Antibody Fv variants against a Rotaria homeobox domain-containing protein

The target is a homeobox domain-containing protein from Rotaria, possibly a single domain of it: MVHEDFIWQFFAERAAQFVQVEKNFTNEQIQYLRQYYTTNKCPGIDEIEEIANHLNINGIIYQINLLNWFCGALIAELAVEQRRYEAKITAA

The starting Fv, numbered sequentially along each chain, is: VH: QVQLVQSGAEVKKPGSSVKVSCKASGGSFLLYAIGWVRQAPGQGLEWMGVIVPIYGTTDYPQRFQGRVTITADESTATAYMELRSLRSDDTAVYYCARGNNFYVFFNPLHYWGQGTLVTVSS VL: DIQMTQSPSSLSASVGDRVTITCRASDMIFSALNWYQHKPGEAPKLLIYSASKLHTGVPSRFSGSGSGTDFTLTINNLQPEDFATYYCQQSLFSVSSFGGGTKVEIK

Structure prediction before any mutation:
Amino acid sequence: MVHEDFIWQFFAERAAQFVQVEKNFTNEQIQYLRQYYTTNKCPGIDEIEEIANHLNINGIIYQINLLNWFCGALIAELAVEQRRYEAKITAA
Amino acid sequence: QVQLVQSGAEVKKPGSSVKVSCKASGGSFLLYAIGWVRQAPGQGLEWMGVIVPIYGTTDYPQRFQGRVTITADESTATAYMELRSLRSDDTAVYYCARGNNFYVFFNPLHYWGQGTLVTVSS
Amino acid sequence: DIQMTQSPSSLSASVGDRVTITCRASDMIFSALNWYQHKPGEAPKLLIYSASKLHTGVPSRFSGSGSGTDFTLTINNLQPEDFATYYCQQSLFSVSSFGGGTKVEIK
């Protein structure tokens, strides 16, 4: 398995999904989600329900959108970390 | 309250197939990835694959490609693992396990079924 | 597929001891590493997730550390109920993998 090709294809597929997901939220909602992310990057369904209640939204579609938002935020963070790691190896 | 209840123990002959069920309760079945793990006698834990029910997507380790099929039935909140062309070294306890969301990464296995012993012998 | 190398394969210890178990991934997995405790006749139990986060209800004598490829589980003040087999698991990819396990035995 070619590690680098696999991981960047993984990131690319998820980045496209994340762009669409973030369009489902207002700027105010995004600010709340970003703050929550700093303390809990991988919320479970129970925590997603708490977030949805705070945002005054309901329904399975919003639970899916919230989960996808946190997944996309984590993917973006990992892609940045991976790029930094590869830059270090190349400069050596 | 999350609970995963698996089907009972089975005794199988080499060359046959086994299908183990895993009924999930407590929560929205579609929103959780379900993984399958086995342990042969005297061996460690071995990952067999995962299903994401909301998307119907699966993934398997290369050594199980072609022999394992994982499925899910939303109407009964049940996941299934079928292992074909059984060999004696497939004798193991088979577990289903569930994470906290529908993603397959950074998704630790919080809840486990009780295990299903599958014995493959002549 | 990512290979997880766990050491030692077994160790003997006394109640009150500090034990250290290591796990190494064959490629970068960031902090996508979980630790499980497994006793015969029971399902595995999650102890540590995301390399260092304690799962609900797990005693604070368990701790995890590491990132990237090298990870450590530490059990302080070993108790009789801690004699079990411990497994690391990478959860970065949909094809996950476990370490070979470490059996902690009473001496």

All structures and binding changes described here come from a computational model that assesses predicted interfaces, and none is measured.

1. Heavy-chain L31W comes out behind the starting design in the prediction. The mutation replaces a leucine in CDR-H1 with a much larger indole ring. Neither sequence can be placed reliably on the target, so no contact explains the difference. The starting design remains the parent sequence.

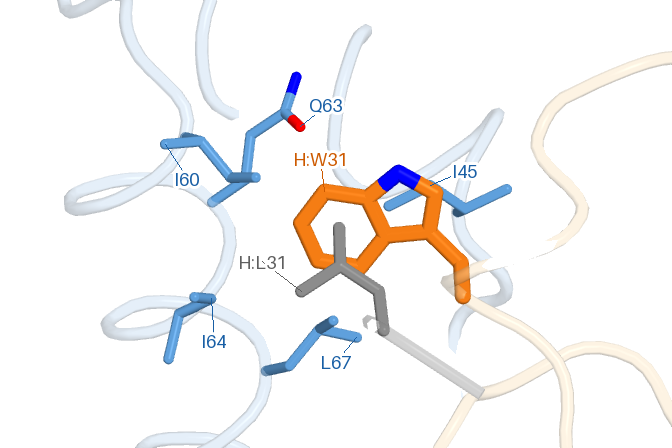
Heavy-chain L31W is shown with target I45, I60, Q63, I64 and L67, with the old side chain in gray, the new one in orange and target residues in blue. The close-ups each come from a single predicted structure, whose polar contacts are dashed; a bond that most other predictions lack is treated as absent in the text.

2. Heavy-chain L31S + F105T + F106Y is predicted to diminish binding. Small polar side chains replace hydrophobic ones in CDR-H1 and CDR-H3, and the ring at position 106 gains a hydroxyl. Lost nonpolar surface may matter, but the binding geometry is still uncertain and the three effects cannot be separated.

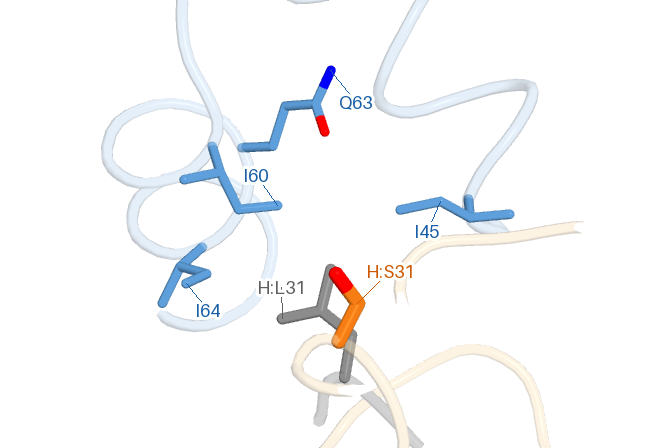
Heavy-chain L31S is shown with target I45, I60, Q63 and I64.

3. Light-chain M28H comes out about level with the parent sequence in the prediction. Exchanging this flexible CDR-L1 side chain for a more polar ring leaves the complex unresolved, with no contacts to compare. Methionine is retained.

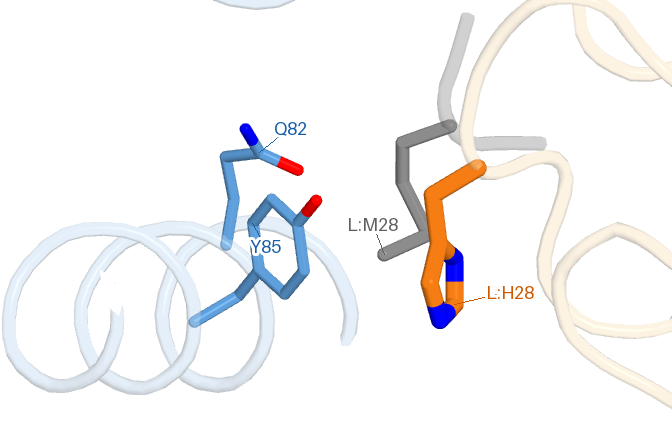
Light-chain M28H is shown with target Q82 and Y85.

4. Heavy-chain Y103W is predicted to boost binding. With tryptophan at this CDR-H3 position, the Fv adopts a well-defined placement for the first time. The new residue rests against target C42, L67, F70 and C71 and hydrogen bonds to the backbone of L67. An indole offers more nonpolar surface than a phenol while still supplying a hydrogen-bond donor, which plausibly suits this hydrophobic patch. The variant becomes the parent sequence.

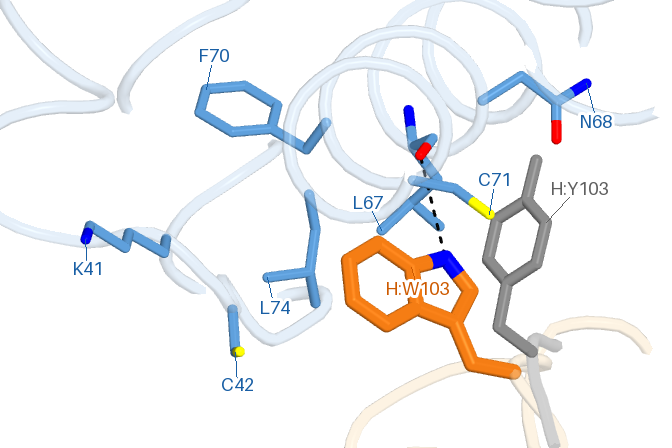
Heavy-chain Y103W is shown with target residues including C42, L67, F70 and C71.

5. With heavy-chain F102L, the Fv is expected to be a much weaker binder. In the parent sequence, this CDR-H3 phenylalanine lies against target I64 and L67, whereas the leucine variant has no dependable placement. The smaller side chain may cover that helical surface too poorly, at least with the surrounding loops as they stand.

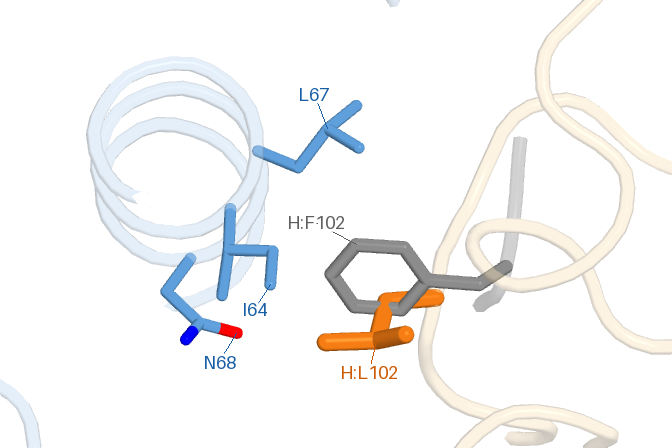
Heavy-chain F102L is shown with target I64, L67 and N68.

6. Heavy-chain W103F falls far behind in the prediction. The tryptophan contacts target C42, L67, F70 and C71, and with phenylalanine the complex is no longer well defined. The replacement is smaller and lacks the indole NH, which suggests that aromatic character alone is insufficient here.

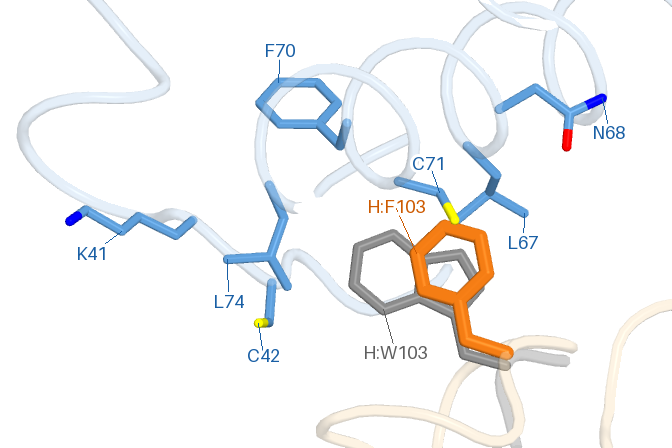
Heavy-chain W103F is shown with target residues including C42, L67, F70 and C71.

7. Heavy-chain W103D is predicted to diminish binding sharply. The ring that covers the patch around target L67 and C71 gives way to a short, charged side chain, and the Fv loses its settled orientation. Aspartate probably offers too little surface and would be costly to bury among nonpolar residues.

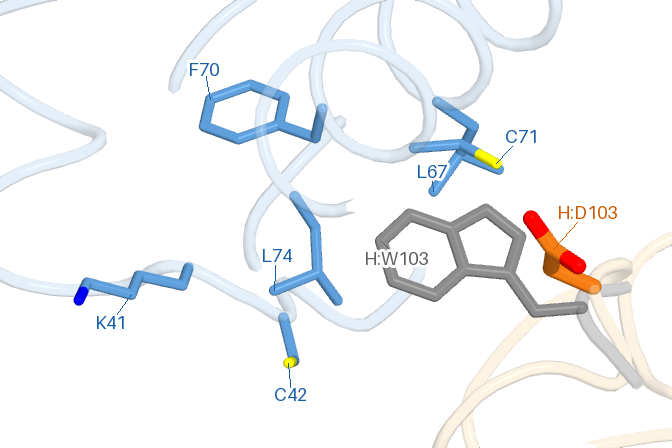
Heavy-chain W103D is overlaid on the pose of the parent sequence, with target residues including C42, L67, F70 and C71.

8. The light-chain F93W variant is expected to be a far weaker binder. This CDR-L3 phenylalanine only grazes target F6, yet the tryptophan version cannot be positioned reliably. The larger ring may not fit, since a light contact need not mean that there is space to fill.

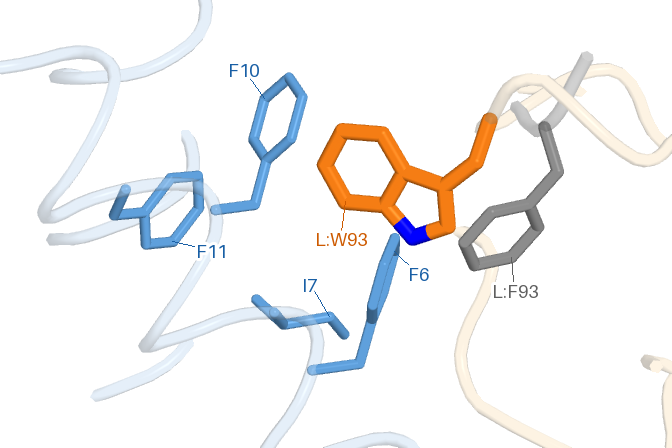
Light-chain F93W is shown with target F6, I7, F10 and F11.

9. Light-chain F30I comes out far behind in the prediction. From CDR-L1, the phenylalanine spans target F11, L78, E81 and Q82, bridging helical segments that are distant in sequence. No clear binding mode emerges with isoleucine, whose compact, branched shape probably cannot match the reach of the flat ring.

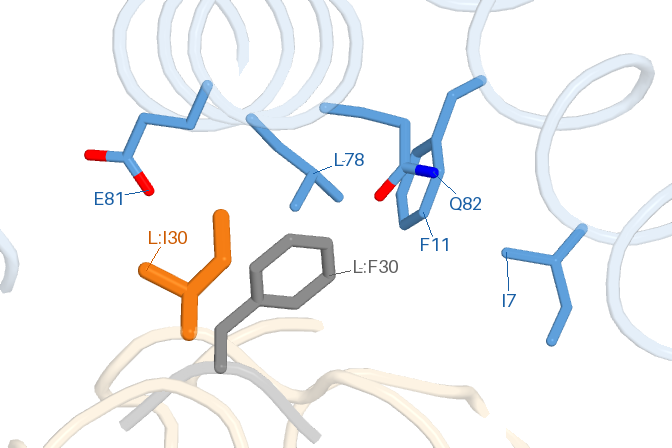
Light-chain F30I is shown with target I7, F11, L78, E81 and Q82.

10. Heavy-chain V52T + T58A + W103F is predicted to diminish binding. The CDR-H2 positions 52 and 58 make no consistent target contact before or after mutation. At position 103, phenylalanine stays against target L67 and C71 but gives up C42, F70 and the backbone hydrogen bond. The setback is smaller than with W103F alone, so the CDR-H2 mutations may compensate indirectly, although the contacts do not show how.

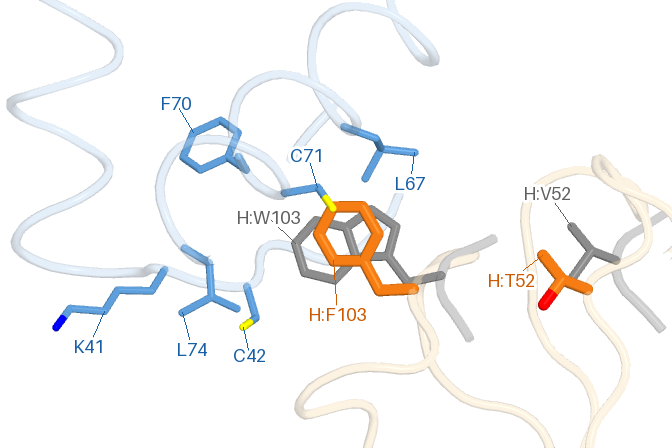
Heavy-chain V52T + W103F is shown with target residues including C42, L67, F70 and C71.

11. Heavy-chain L31V is expected to make a much weaker binder. The leucine reaches from CDR-H1 to target I45 and I60, and with valine the placement of the Fv becomes uncertain. Valine is also hydrophobic but is shorter and branches closer to the backbone, so length and shape appear to matter.

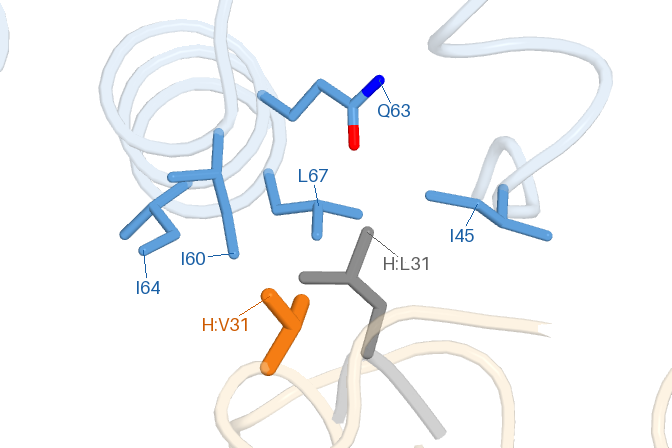
Heavy-chain L31V is shown with target I45, I60, Q63, I64 and L67.

12. Heavy-chain Y32F + heavy-chain F102T + light-chain M28W comes out far behind in the prediction. In the parent sequence, heavy-chain Y32 meets target I45, heavy-chain F102 meets target I64 and L67, and light-chain M28 meets target Y85. The variant yields no trustworthy complex. A small polar threonine facing aliphatic residues is a plausible liability, but any of the mutations could contribute.

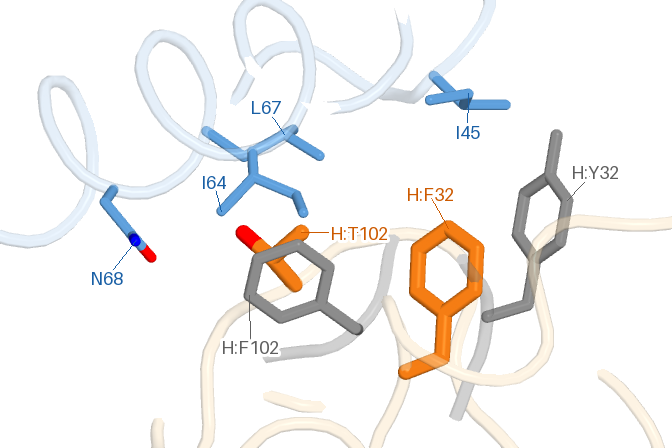
Heavy-chain Y32F + F102T is shown with target I45, I64, L67 and N68.

13. With heavy-chain Y32T + F102L + F106Y, the Fv is expected to be a stronger binder. T32 only brushes target I45, where the tyrosine made full contact. L102 keeps target I64 and L67, and Y106 keeps target C42, L74 and L78. Elsewhere, heavy-chain L31 gains target Q63 and I64, and heavy-chain F105 gains target L74. Meanwhile, heavy-chain N101 loses target L67, and heavy-chain W103 loses target C42 and F70. The gain may reflect this broader repacking and cannot be assigned to one mutation. F102L, very unfavorable alone, is accommodated in this combination. All three mutations enter the parent sequence.

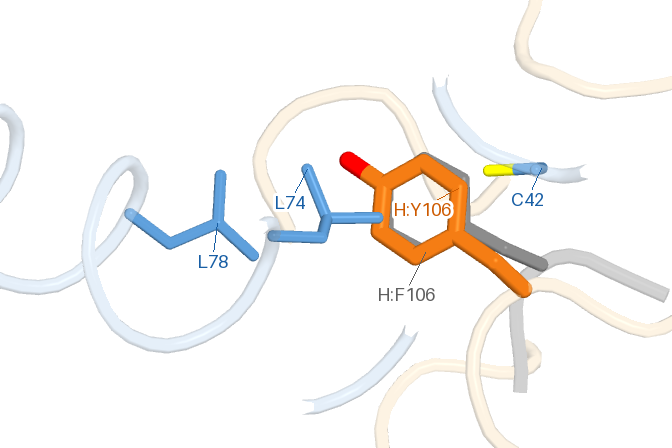
Heavy-chain F106Y is shown with target C42, L74 and L78.

14. Light-chain M28H is predicted to diminish binding greatly. Methionine's contact with target Y85 is replaced by a hydrogen bond from the histidine's backbone to target H3, and nearby light-chain F30 loses target F11 and E81. CDR-L1 appears to shift at the expense of packing. The same mutation is roughly neutral in variant 3, perhaps because there is no settled interface there to disturb.

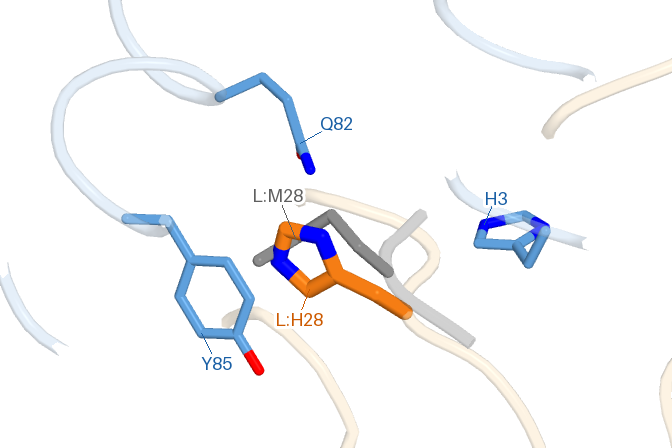
Light-chain M28H is shown with target H3, Q82 and Y85.

15. Heavy-chain W103F comes out far behind the current parent sequence in the prediction. The tryptophan now lies against target R14 and C71 and hydrogen bonds to target N68. Phenylalanine contacts target L67 and C71, but its side chain cannot form that bond. The indole's size and donor group seem to remain valuable even as its partners change.

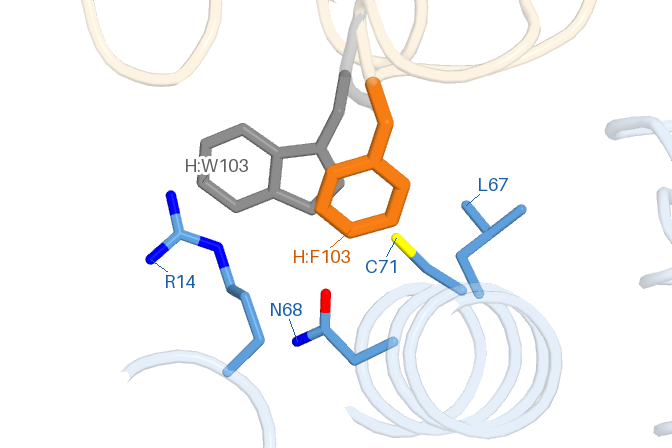
Heavy-chain W103F is shown with target R14, L67, N68 and C71.

16. Light-chain L92F comes out ahead in the prediction. The CDR-L3 leucine has no persistent contact with the target, whereas phenylalanine reaches target I7 and F10. The ring probably buries additional hydrophobic surface on the target's N-terminal helix. The mutation is carried into the parent sequence.

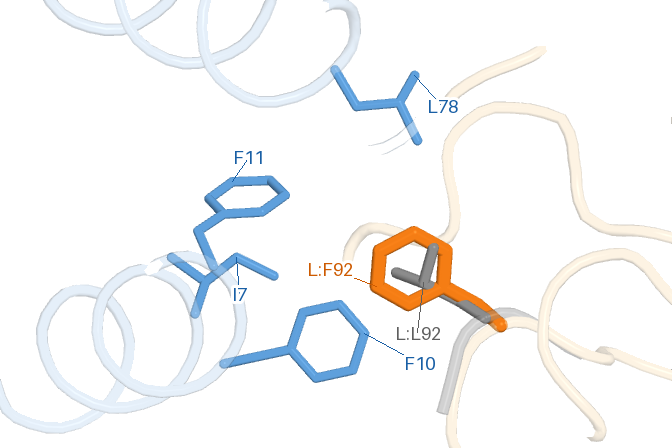
Light-chain L92F is shown with target I7, F10, F11 and L78.

17. Heavy-chain T57N + heavy-chain W103F + light-chain M28H is expected to give a far weaker binder. Beforehand, heavy-chain T57 in CDR-H2 has no regular target partner, heavy-chain W103 hydrogen bonds to target N68, and light-chain M28 only skims target Q82. Afterward, the binding geometry is unresolved. W103F and M28H are each costly in variants 15 and 14, respectively, making them likely contributors, while the effect of T57N is unknown.

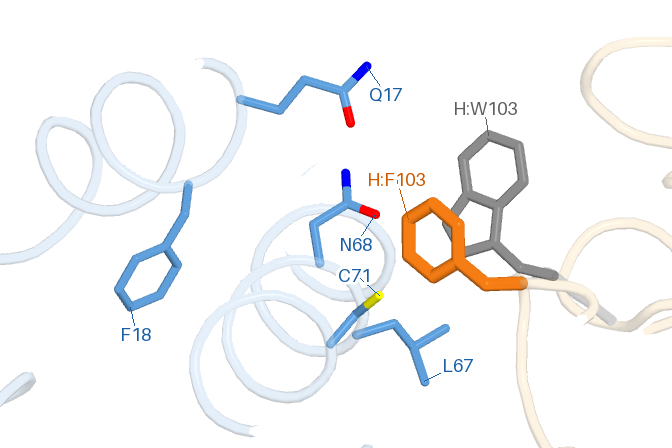
Heavy-chain W103F is shown with target Q17, F18, L67, N68 and C71.

18. Heavy-chain Y55G is predicted to diminish binding severely. This CDR-H2 tyrosine hydrogen bonds to target N68, and the glycine variant has no reliable orientation on the target. Glycine removes both ring and hydroxyl and makes the backbone more flexible, so a lost bond and a looser loop may both play a part.

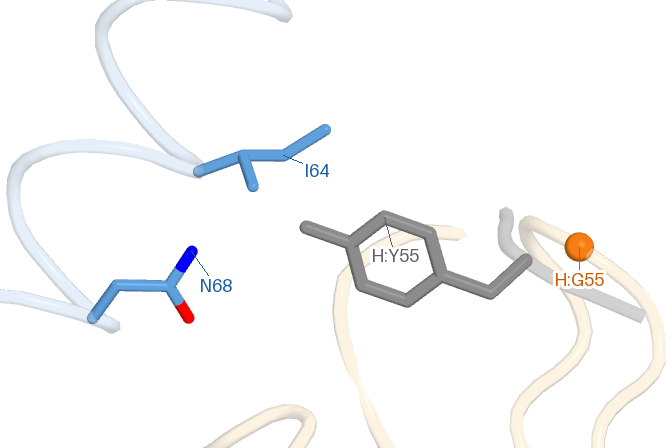
Heavy-chain Y55G is shown with target I64 and N68.

Variant 16 is the best design overall and comes out far ahead of the starting Fv in the prediction, with a confidently modelled interface. It carries heavy-chain Y32T + F102L + Y103W + F106Y and light-chain L92F.

Its sequence is: VH: QVQLVQSGAEVKKPGSSVKVSCKASGGSFLLTAIGWVRQAPGQGLEWMGVIVPIYGTTDYPQRFQGRVTITADESTATAYMELRSLRSDDTAVYYCARGNNLWVFYNPLHYWGQGTLVTVSS VL: DIQMTQSPSSLSASVGDRVTITCRASDMIFSALNWYQHKPGEAPKLLIYSASKLHTGVPSRFSGSGSGTDFTLTINNLQPEDFATYYCQQSFFSVSSFGGGTKVEIK

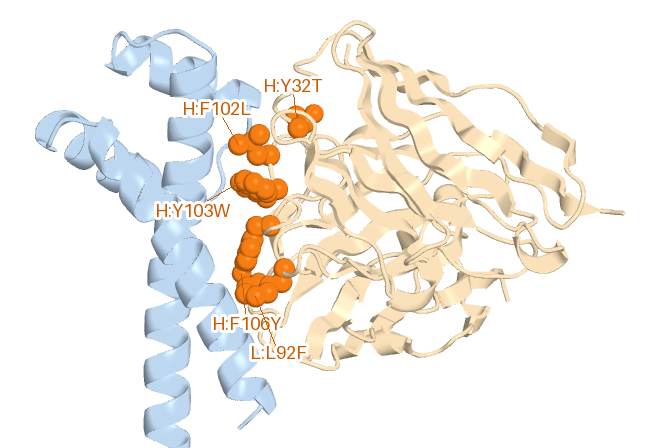
The whole final complex is shown with the target in pale blue, the binder in pale orange and the side chains that differ from the start as orange spheres.

Against this target, the predictions favor broad hydrophobic coverage of the helices, supported by hydrogen bonds. In heavy-chain CDR-H3, position 103 favors tryptophan, which shares target N68 as a hydrogen-bond partner with heavy-chain Y55. Heavy-chain position 102 suits a hydrophobic residue against target L67, with leucine acceptable only alongside Y32T + F106Y among the variants tested. Aromatic heavy-chain F105 and Y106 cover the surface around target L74 and L78, while heavy-chain N100 and N101 hydrogen bond to the target backbone at I45 and P43, respectively. Heavy-chain position 31 favors leucine, which fits against target I45, I60, Q63 and I64.

On the light chain, the predictions favor phenylalanine at position 30, facing target F11, L78, E81 and Q82, and at positions 92 and 93, which together cover target F6, I7 and F10. Light-chain D27 adds a hydrogen bond to target H3, and methionine is preferred to histidine at light-chain position 28 once the interface is defined.

The predictions argue against smaller or charged replacements for heavy-chain W103, glycine at heavy-chain position 55, and β-branched residues at heavy-chain position 31 or light-chain position 30. Bulk is favored only at particular sites: tryptophan comes out ahead at heavy-chain position 103, but behind at heavy-chain position 31 and far behind at light-chain position 93.